# Substitutions in a minibinder against a VapC family toxin

The target is a type II toxin-antitoxin system VapC family toxin from Novosphingobium.

Target sequence: MAILIDSSVWIDHFRSPIDAIAGQILAGDVRMHRFVIGELALGSLPDRARFLRFLHALPSIPPSDHEALLAFIGEAALDNKGVGFVDAHLLKACADHGLMLWTHDRRLAEQAERLGLLHTA

Starting binder: MSEFLESMTLEELEQFIEDYVEEFGDLAKAAYREVLDEADSPEAKREGLERIIIVLLLRELQRR

Backbone model:
């Protein structure tokens, strides 16, 4: 099953390598989202050029249309759940593309699980 | 897919891997051999080589 990895997992991996990520990449199961790249780019990136080259090498899911995202937020009852705008984009990307979300953010994981979109490692 | 990887021929992808695979250990070596032995189309081969390169790029970040 293909997985979308969010910023929280990438950050944790770069602090303490997570062996499963390489295996998932080799299986062809990892997807990136340009908004995850954006969130990571706002943080501290050691060796920024190599970091960004890596992130852009992963297969990427395009962002949803803004109005479609707003409709999804309502349909999925994501208001007042402690998830952000990028989080909503990631959930919609998973729903639209048949992906499971890998996140270490507790509130986002709760919504992903409720929607049947949570990757359990 | 990254424009970097998309612009490379199969021969270029193989050369990229061969230049680096010895530095990055048994997982990358085993994956590369599996792609060479088992890919049944040029498209399947390219997909496998690209995944290996992505892992090599990830490992390059971890060496620092």
């Amino acid at each position: 099953m293909a997985i979308l990895i969010d910023s929280s997992v990438w950050i944790d991996h770069f602090r303490s390598p997570i062996d499963a990520i390489a295996g998932q990449i080799l299986a062809g199961d990892v997807r990136m989202h340009r908004f995850v790249i954006g969130e990571l780019a706002l943080g501290s990136l050691p060796d920024r050029a190599r970091f960004l080259r890596f992130l852009h090498a992963l297969p990427s899911i395009p962002p949803s249309d803004h109005e479609a995202l707003l409709a999804f937020i309502g349909e999925a009852a994501l208001d007042n759940k402690g998830v952000g705008f990028v989080d909503a984009h990631l959930l919609k990307a998973c729903a639209d593309h048949g992906l499971m979300l890998w996140t270490h953010d507790r509130r986002l994981a709760e919504q992903a699980e409720r929607l049947g979109l949570l990757h359990t490692a | 897919m990254s424009e970097f990887l998309e612009s490379m021929t199969l021969e270029e992808l193989e050369q990229f891997i061969e230049d680096y695979v010895e530095e990055f250990g048994d997982l990358a070596k085993a994956a590369y051999r599996e792609v060479l032995d088992e890919a049944d189309s040029p498209e399947a081969k390219r997909e496998g080589l690209e995944r290996i390169i992505i892992v090599l790029l990830l490992r390059e970040l971890q060496r620092r």

All structures here, and all verdicts on whether a substitution helps, harms or leaves binding alone, are computed rather than measured.

## Trial 1: Glu60Gln

Binder Glu60, on helix 4, forms a salt bridge with target Arg50. There is reason to expect that Glu60Gln makes binding neither stronger nor weaker. The glutamine only grazes target Arg50 and Arg53, so the salt bridge probably contributes little. Glu60 stays.

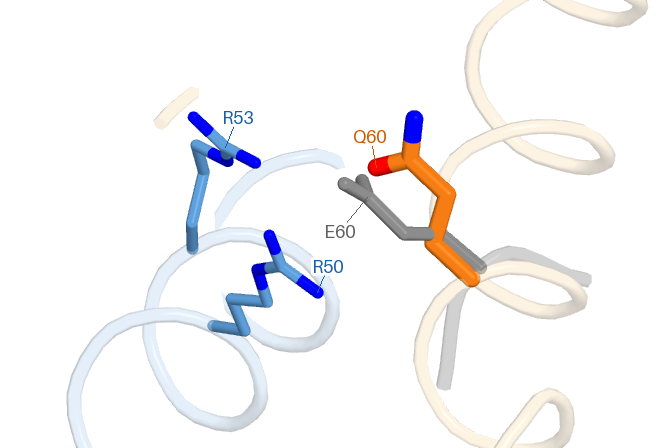
Glu60Gln beside target Arg50 and Arg53, with the old side chain gray, the new one orange and target residues blue. Throughout, dashed lines are the polar contacts of just the one model drawn; only those that persist from model to model count as bonds in the text.

## Trial 2: Arg51Leu/Val55Ile

On binder helix 4, Arg51 lies against target Leu26, Ala27 and Gly28, and Val55 against target Ala22, Ile25 and Leu26. With Arg51Leu/Val55Ile, the binder is predicted to bind far less tightly. It cannot be placed reliably on the target, so there are no contacts to show which substitution is responsible.

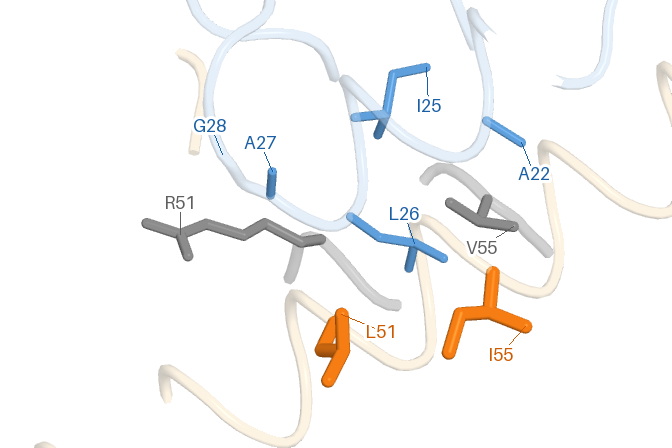
Arg51Leu/Val55Ile with target Ala22, Ile25, Leu26, Ala27 and Gly28.

## Trial 3: Ser2Ala

Ser2, on binder helix 1, touches target Ala57. In the model, Ser2Ala behaves as a binder equivalent to the running best. Alanine keeps that contact, suggesting that the hydroxyl is dispensable. Ser2 is retained.

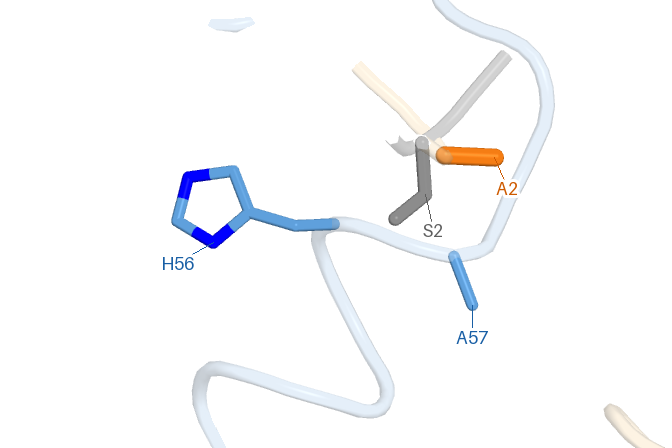
Ser2Ala with target His56 and Ala57.

## Trial 4: Leu58Met

Leu58, on binder helix 4, meets target His13, Phe14 and Phe54. Predicted binding moves upward after Leu58Met, making this the running best. Methionine keeps those partners and also reaches target Ile21, Ala22 and Ile25, while binder Leu61 and Gln62 gain contact with target Phe14. The longer, unbranched side chain probably fills this hydrophobic pocket more completely.

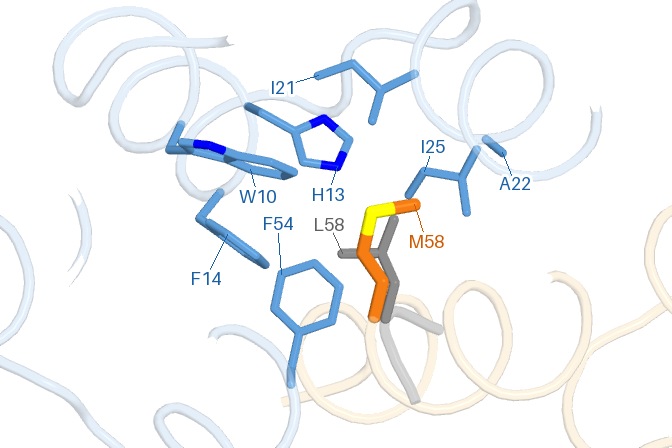
Leu58Met among target Trp10, His13, Phe14, Ile21, Ala22, Ile25 and Phe54.

## Trial 5: Leu27Gln

Leu27, on binder helix 3, rests on target Leu26. If tested, Leu27Gln is expected to come out level with the running best. Glutamine still reaches that leucine, perhaps with its methylene groups supplying enough nonpolar surface. The binder keeps Leu27.

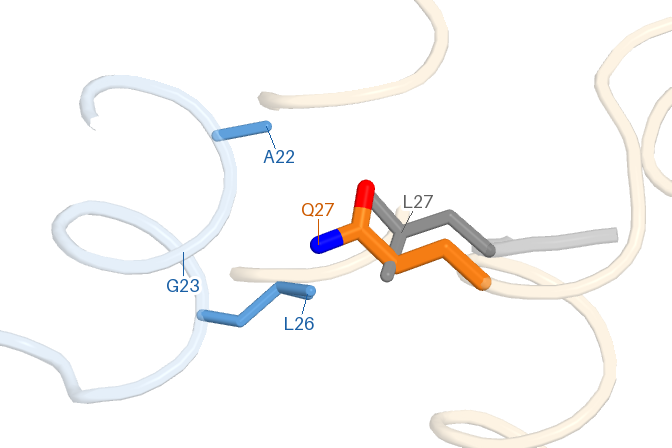
Leu27Gln with target Ala22, Gly23 and Leu26.

## Trial 6: Ile52Val/Arg64Gln

Binder Ile52, on helix 4, just brushes target Leu26, while the binder's terminal Arg64 sits near target Arg50, another positive charge. There is reason to expect that Ile52Val/Arg64Gln strengthens binding, and both substitutions are carried forward. Each new residue only grazes the same partner, and binder Leu27 gains contact with target Ala22. Relief of charge repulsion is a plausible cause, but neither substitution is tried alone.

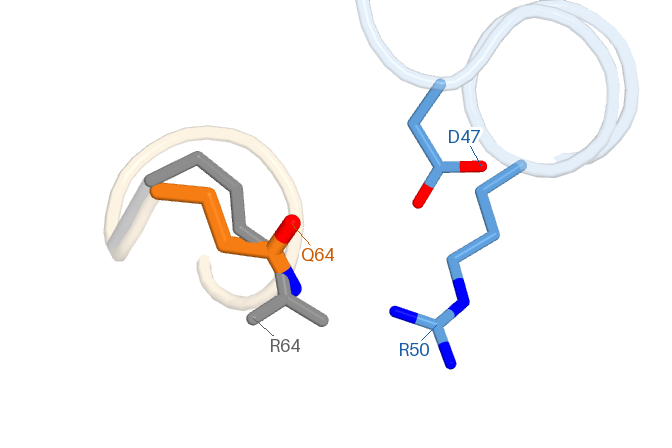
Arg64Gln with target Asp47 and Arg50.

## Trial 7: Met58Arg

Binder Met58 occupies the pocket lined by target His13, Phe14, Ile21, Ala22, Ile25 and Phe54. With Met58Arg, the modelled binder appears to bind much less tightly. No dependable complex emerges, probably because burying a charge among these largely nonpolar side chains costs too much.

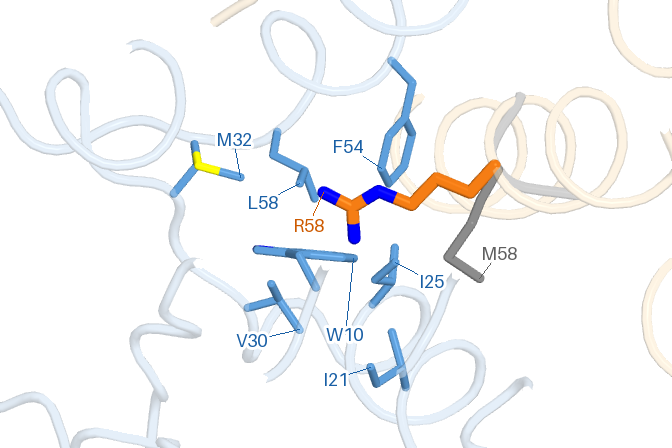
Met58Arg laid onto the earlier design's pose, with target Trp10, Ile21, Ile25, Val30, Met32, Phe54 and Leu58.

## Trial 8: Val52Ala

Binder Val52 makes only glancing contact with target Leu26. Val52Ala behaves computationally as a severely compromised binder. Alanine still grazes that residue, but on binder helix 3, Leu27 loses target Ala22 and Leu26, and Ala31 loses target Leu26. Position 52 may therefore brace helix 3 from within the binder, a job for which isoleucine or valine has enough bulk.

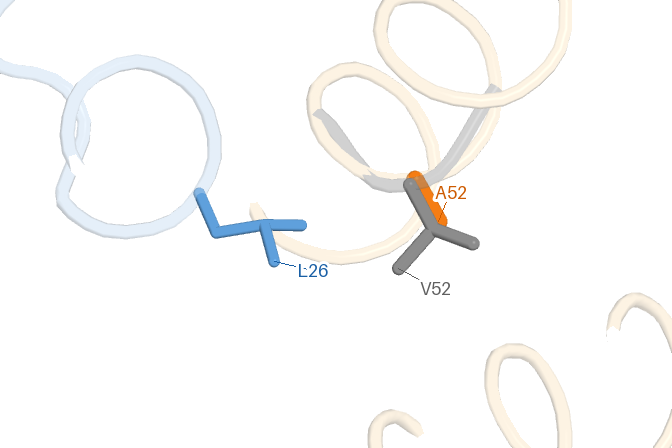
Val52Ala with target Leu26.

## Trial 9: Ser2Thr/Val52Ala

In the running best, binder Ser2 touches target Ala57 and shares a backbone-to-backbone hydrogen bond with target His56; binder Val52 skims target Leu26. Per the model, binding drops sharply after Ser2Thr/Val52Ala. The threonine contacts target Ala57 and Leu58 without the hydrogen bond, and the same helix 3 contacts disappear again. Val52Ala alone is enough for a large predicted loss, and threonine does not rescue it.

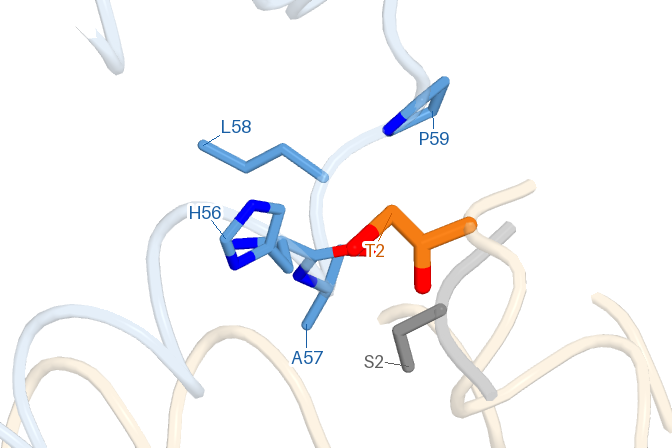
Ser2Thr with target His56, Ala57, Leu58 and Pro59.

## Trial 10: Leu5Pro/Gln64His

Leu5, on binder helix 1, leans on target Ala57, and binder Gln64 scarcely reaches target Arg50. In a test, Leu5Pro/Gln64His would be expected to fall far behind the running best. The proline has no stable target contact, the histidine only grazes target Arg50, and binder Gln62 picks up target Pro17. Proline may disrupt helix 1, although the two substitutions cannot be separated here.

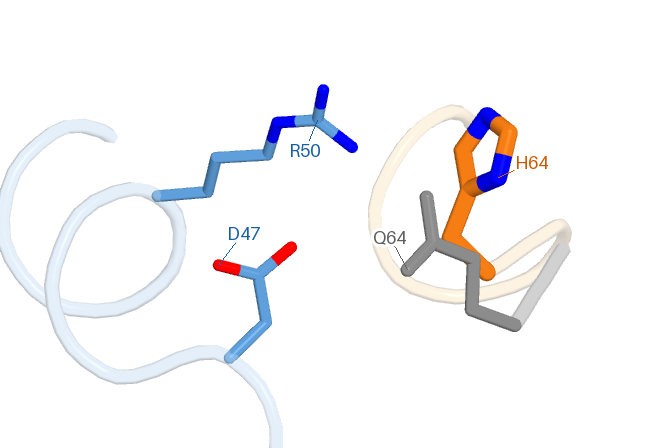
Gln64His with target Asp47 and Arg50.

## Trial 11: Arg51Leu

Binder Arg51 now lies across target Leu26 and Gly28. There is reason to expect that Arg51Leu makes binding much weaker. Yet leucine keeps both partners and adds target Ile25, while binder Met1 and Gln62 gain target Pro59 and Pro17, respectively. The contacts do not explain the result, but it suggests that Arg51Leu could account for the earlier loss with Arg51Leu/Val55Ile.

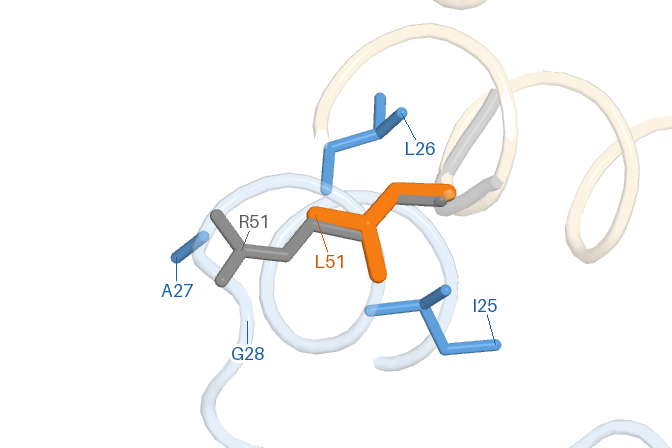
Arg51Leu with target Ile25, Leu26, Ala27 and Gly28.

## Trial 12: Ser2Leu/Leu61Pro

Binder Ser2 engages target His56 and Ala57, while Leu61, on binder helix 4, nestles among target Phe14, Arg50, Phe51 and Phe54. With Ser2Leu/Leu61Pro, the binder is predicted to hold the target far less tightly. The new leucine keeps only target Ala57, and the proline only target Arg50. Binder Met58 and Gln62 both lose target Phe14, and the hydrogen bond to target His13 goes, although binder Arg59 gains a salt bridge with target Asp19. Proline, lacking a backbone NH, probably distorts helix 4, but Ser2Leu may also contribute.

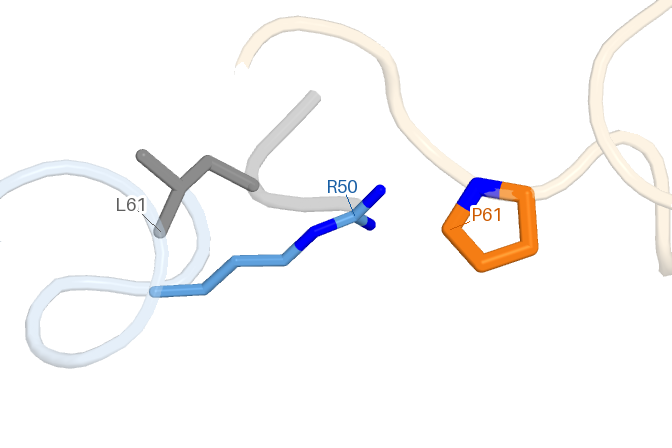
Leu61Pro with target Arg50, the old binder laid onto the new pose.

## Trial 13: Glu60Pro

Binder Glu60 still pairs with target Arg50. In the prediction, Glu60Pro behaves as a badly compromised binder. Proline touches target Pro17 instead. Binder Met58 loses target Phe14, and binder Leu61 loses target Phe14 and Phe54, though binder Leu57 gains a backbone hydrogen bond to target Arg50. Since glutamine is tolerated here, a distorted helix is a likelier cause than the missing charge.

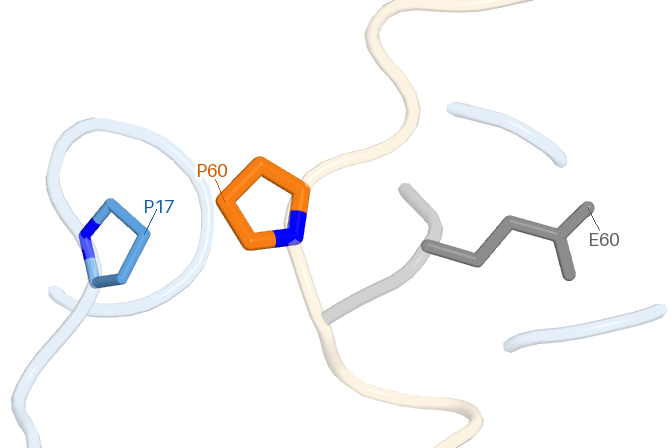
Glu60Pro with target Pro17, the old binder laid onto the new pose.

## Trial 14: Ala31Val/Ile54Leu

Ala31, on binder helix 3, touches target Leu26; Ile54, on helix 4, fits against target Ile25, Phe54, Ala57 and Leu58. Computed binding moves downward after Ala31Val/Ile54Leu. The valine keeps its partner, but the new leucine loses target Phe54, as does binder Leu57. Binder Leu27 and Met58 also lose target Ala22 and Phe14, respectively. Either the added bulk or the shifted branch point could be unsettling a close fit.

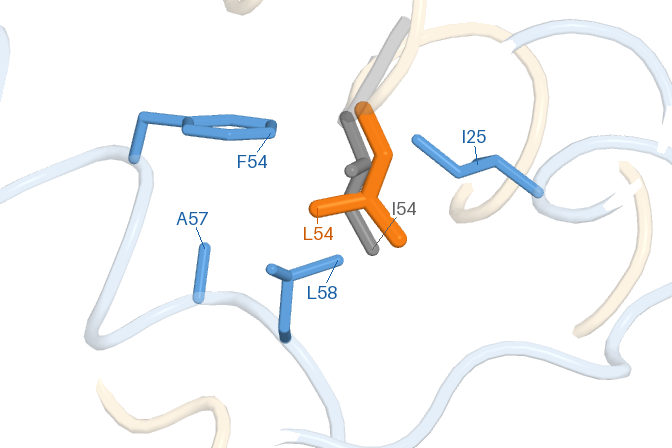
Ile54Leu with target Ile25, Phe54, Ala57 and Leu58.

## Trial 15: Leu57Tyr

Leu57, on binder helix 4, sits against target Phe54. If tested, Leu57Tyr is predicted to come out far behind the running best. Tyrosine keeps that contact and hydrogen-bonds to target Arg53, while binder Gln62 gains target Pro17 and a hydrogen bond to the backbone of target His13. However, binder Ile54 loses target Leu58, and binder Leu61 loses target Phe14. The larger ring seems to disturb hydrophobic packing that the new hydrogen bonds cannot replace.

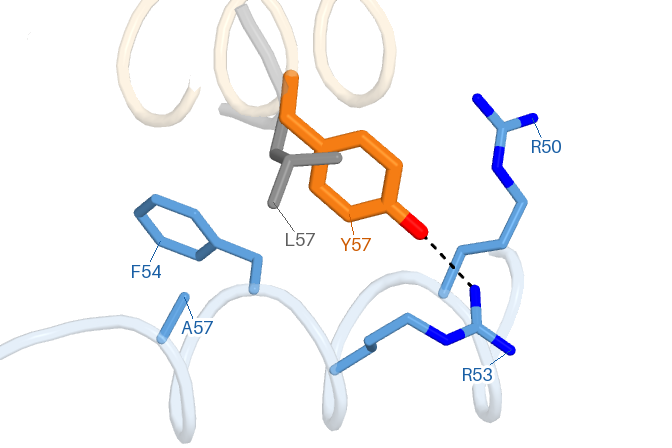
Leu57Tyr with target Arg50, Arg53, Phe54 and Ala57.

## Trial 16: Gln62Glu

Gln62, near the end of binder helix 4, hydrogen-bonds to target His13 and touches target Phe14. There is reason to expect that Gln62Glu makes binding stronger, and it is kept. Glutamate preserves both interactions and adds target Pro17, while binder Gln64 gains a hydrogen bond to target Asp47. The carboxylate may be a better hydrogen-bond acceptor for the histidine, helping to settle the binder's C-terminus.

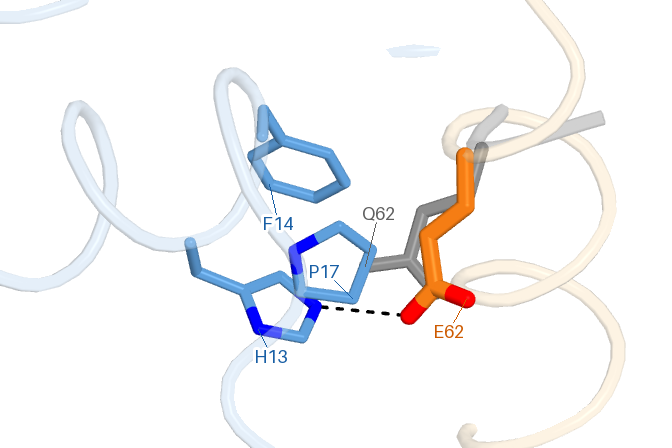
Gln62Glu with target His13, Phe14 and Pro17.

## Ile52Val/Leu58Met/Gln62Glu/Arg64Gln and what the target wants

The overall best design carries these four substitutions and is predicted to bind far better than the starting binder.

Final sequence: MSEFLESMTLEELEQFIEDYVEEFGDLAKAAYREVLDEADSPEAKREGLERVIIVLLMRELERQ

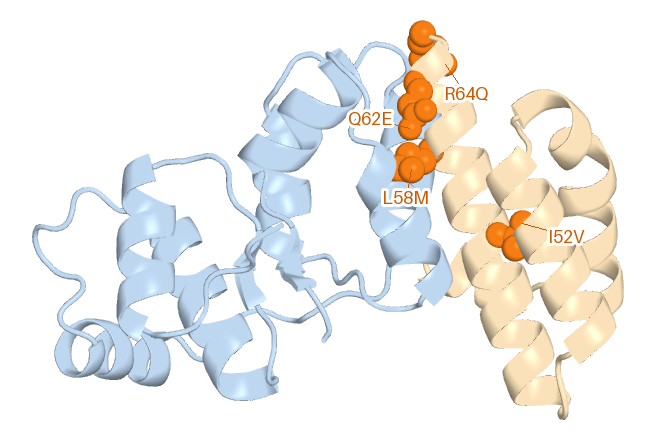
The whole final complex, with the target pale blue, the binder pale orange and the side chains that differ from the start as orange spheres.

The predictions favor an intact helix 4 presenting a closely fitted hydrophobic face. Binder Ile54, Val55, Leu57, Met58 and Leu61 cover the patch around target Phe14, Ile25 and Phe54, with flexible methionine the best of the residues tried at 58. Alongside, binder Leu27 and Ala31 cover target Leu26, apparently supported by a residue of at least valine's bulk at binder position 52. Arginine is strongly preferred to leucine at 51, for reasons that remain unclear.

At the binder's C-terminus, the predictions favor glutamate at 62, facing target His13, and possibly neutral glutamine at 64, near target Asp47 and Arg50. Binder positions 2, 27 and 60 each tolerate a change without benefit. The predictions argue against arginine in the pocket at 58, tyrosine at 57, alanine at 52 and proline in the helices that meet the target.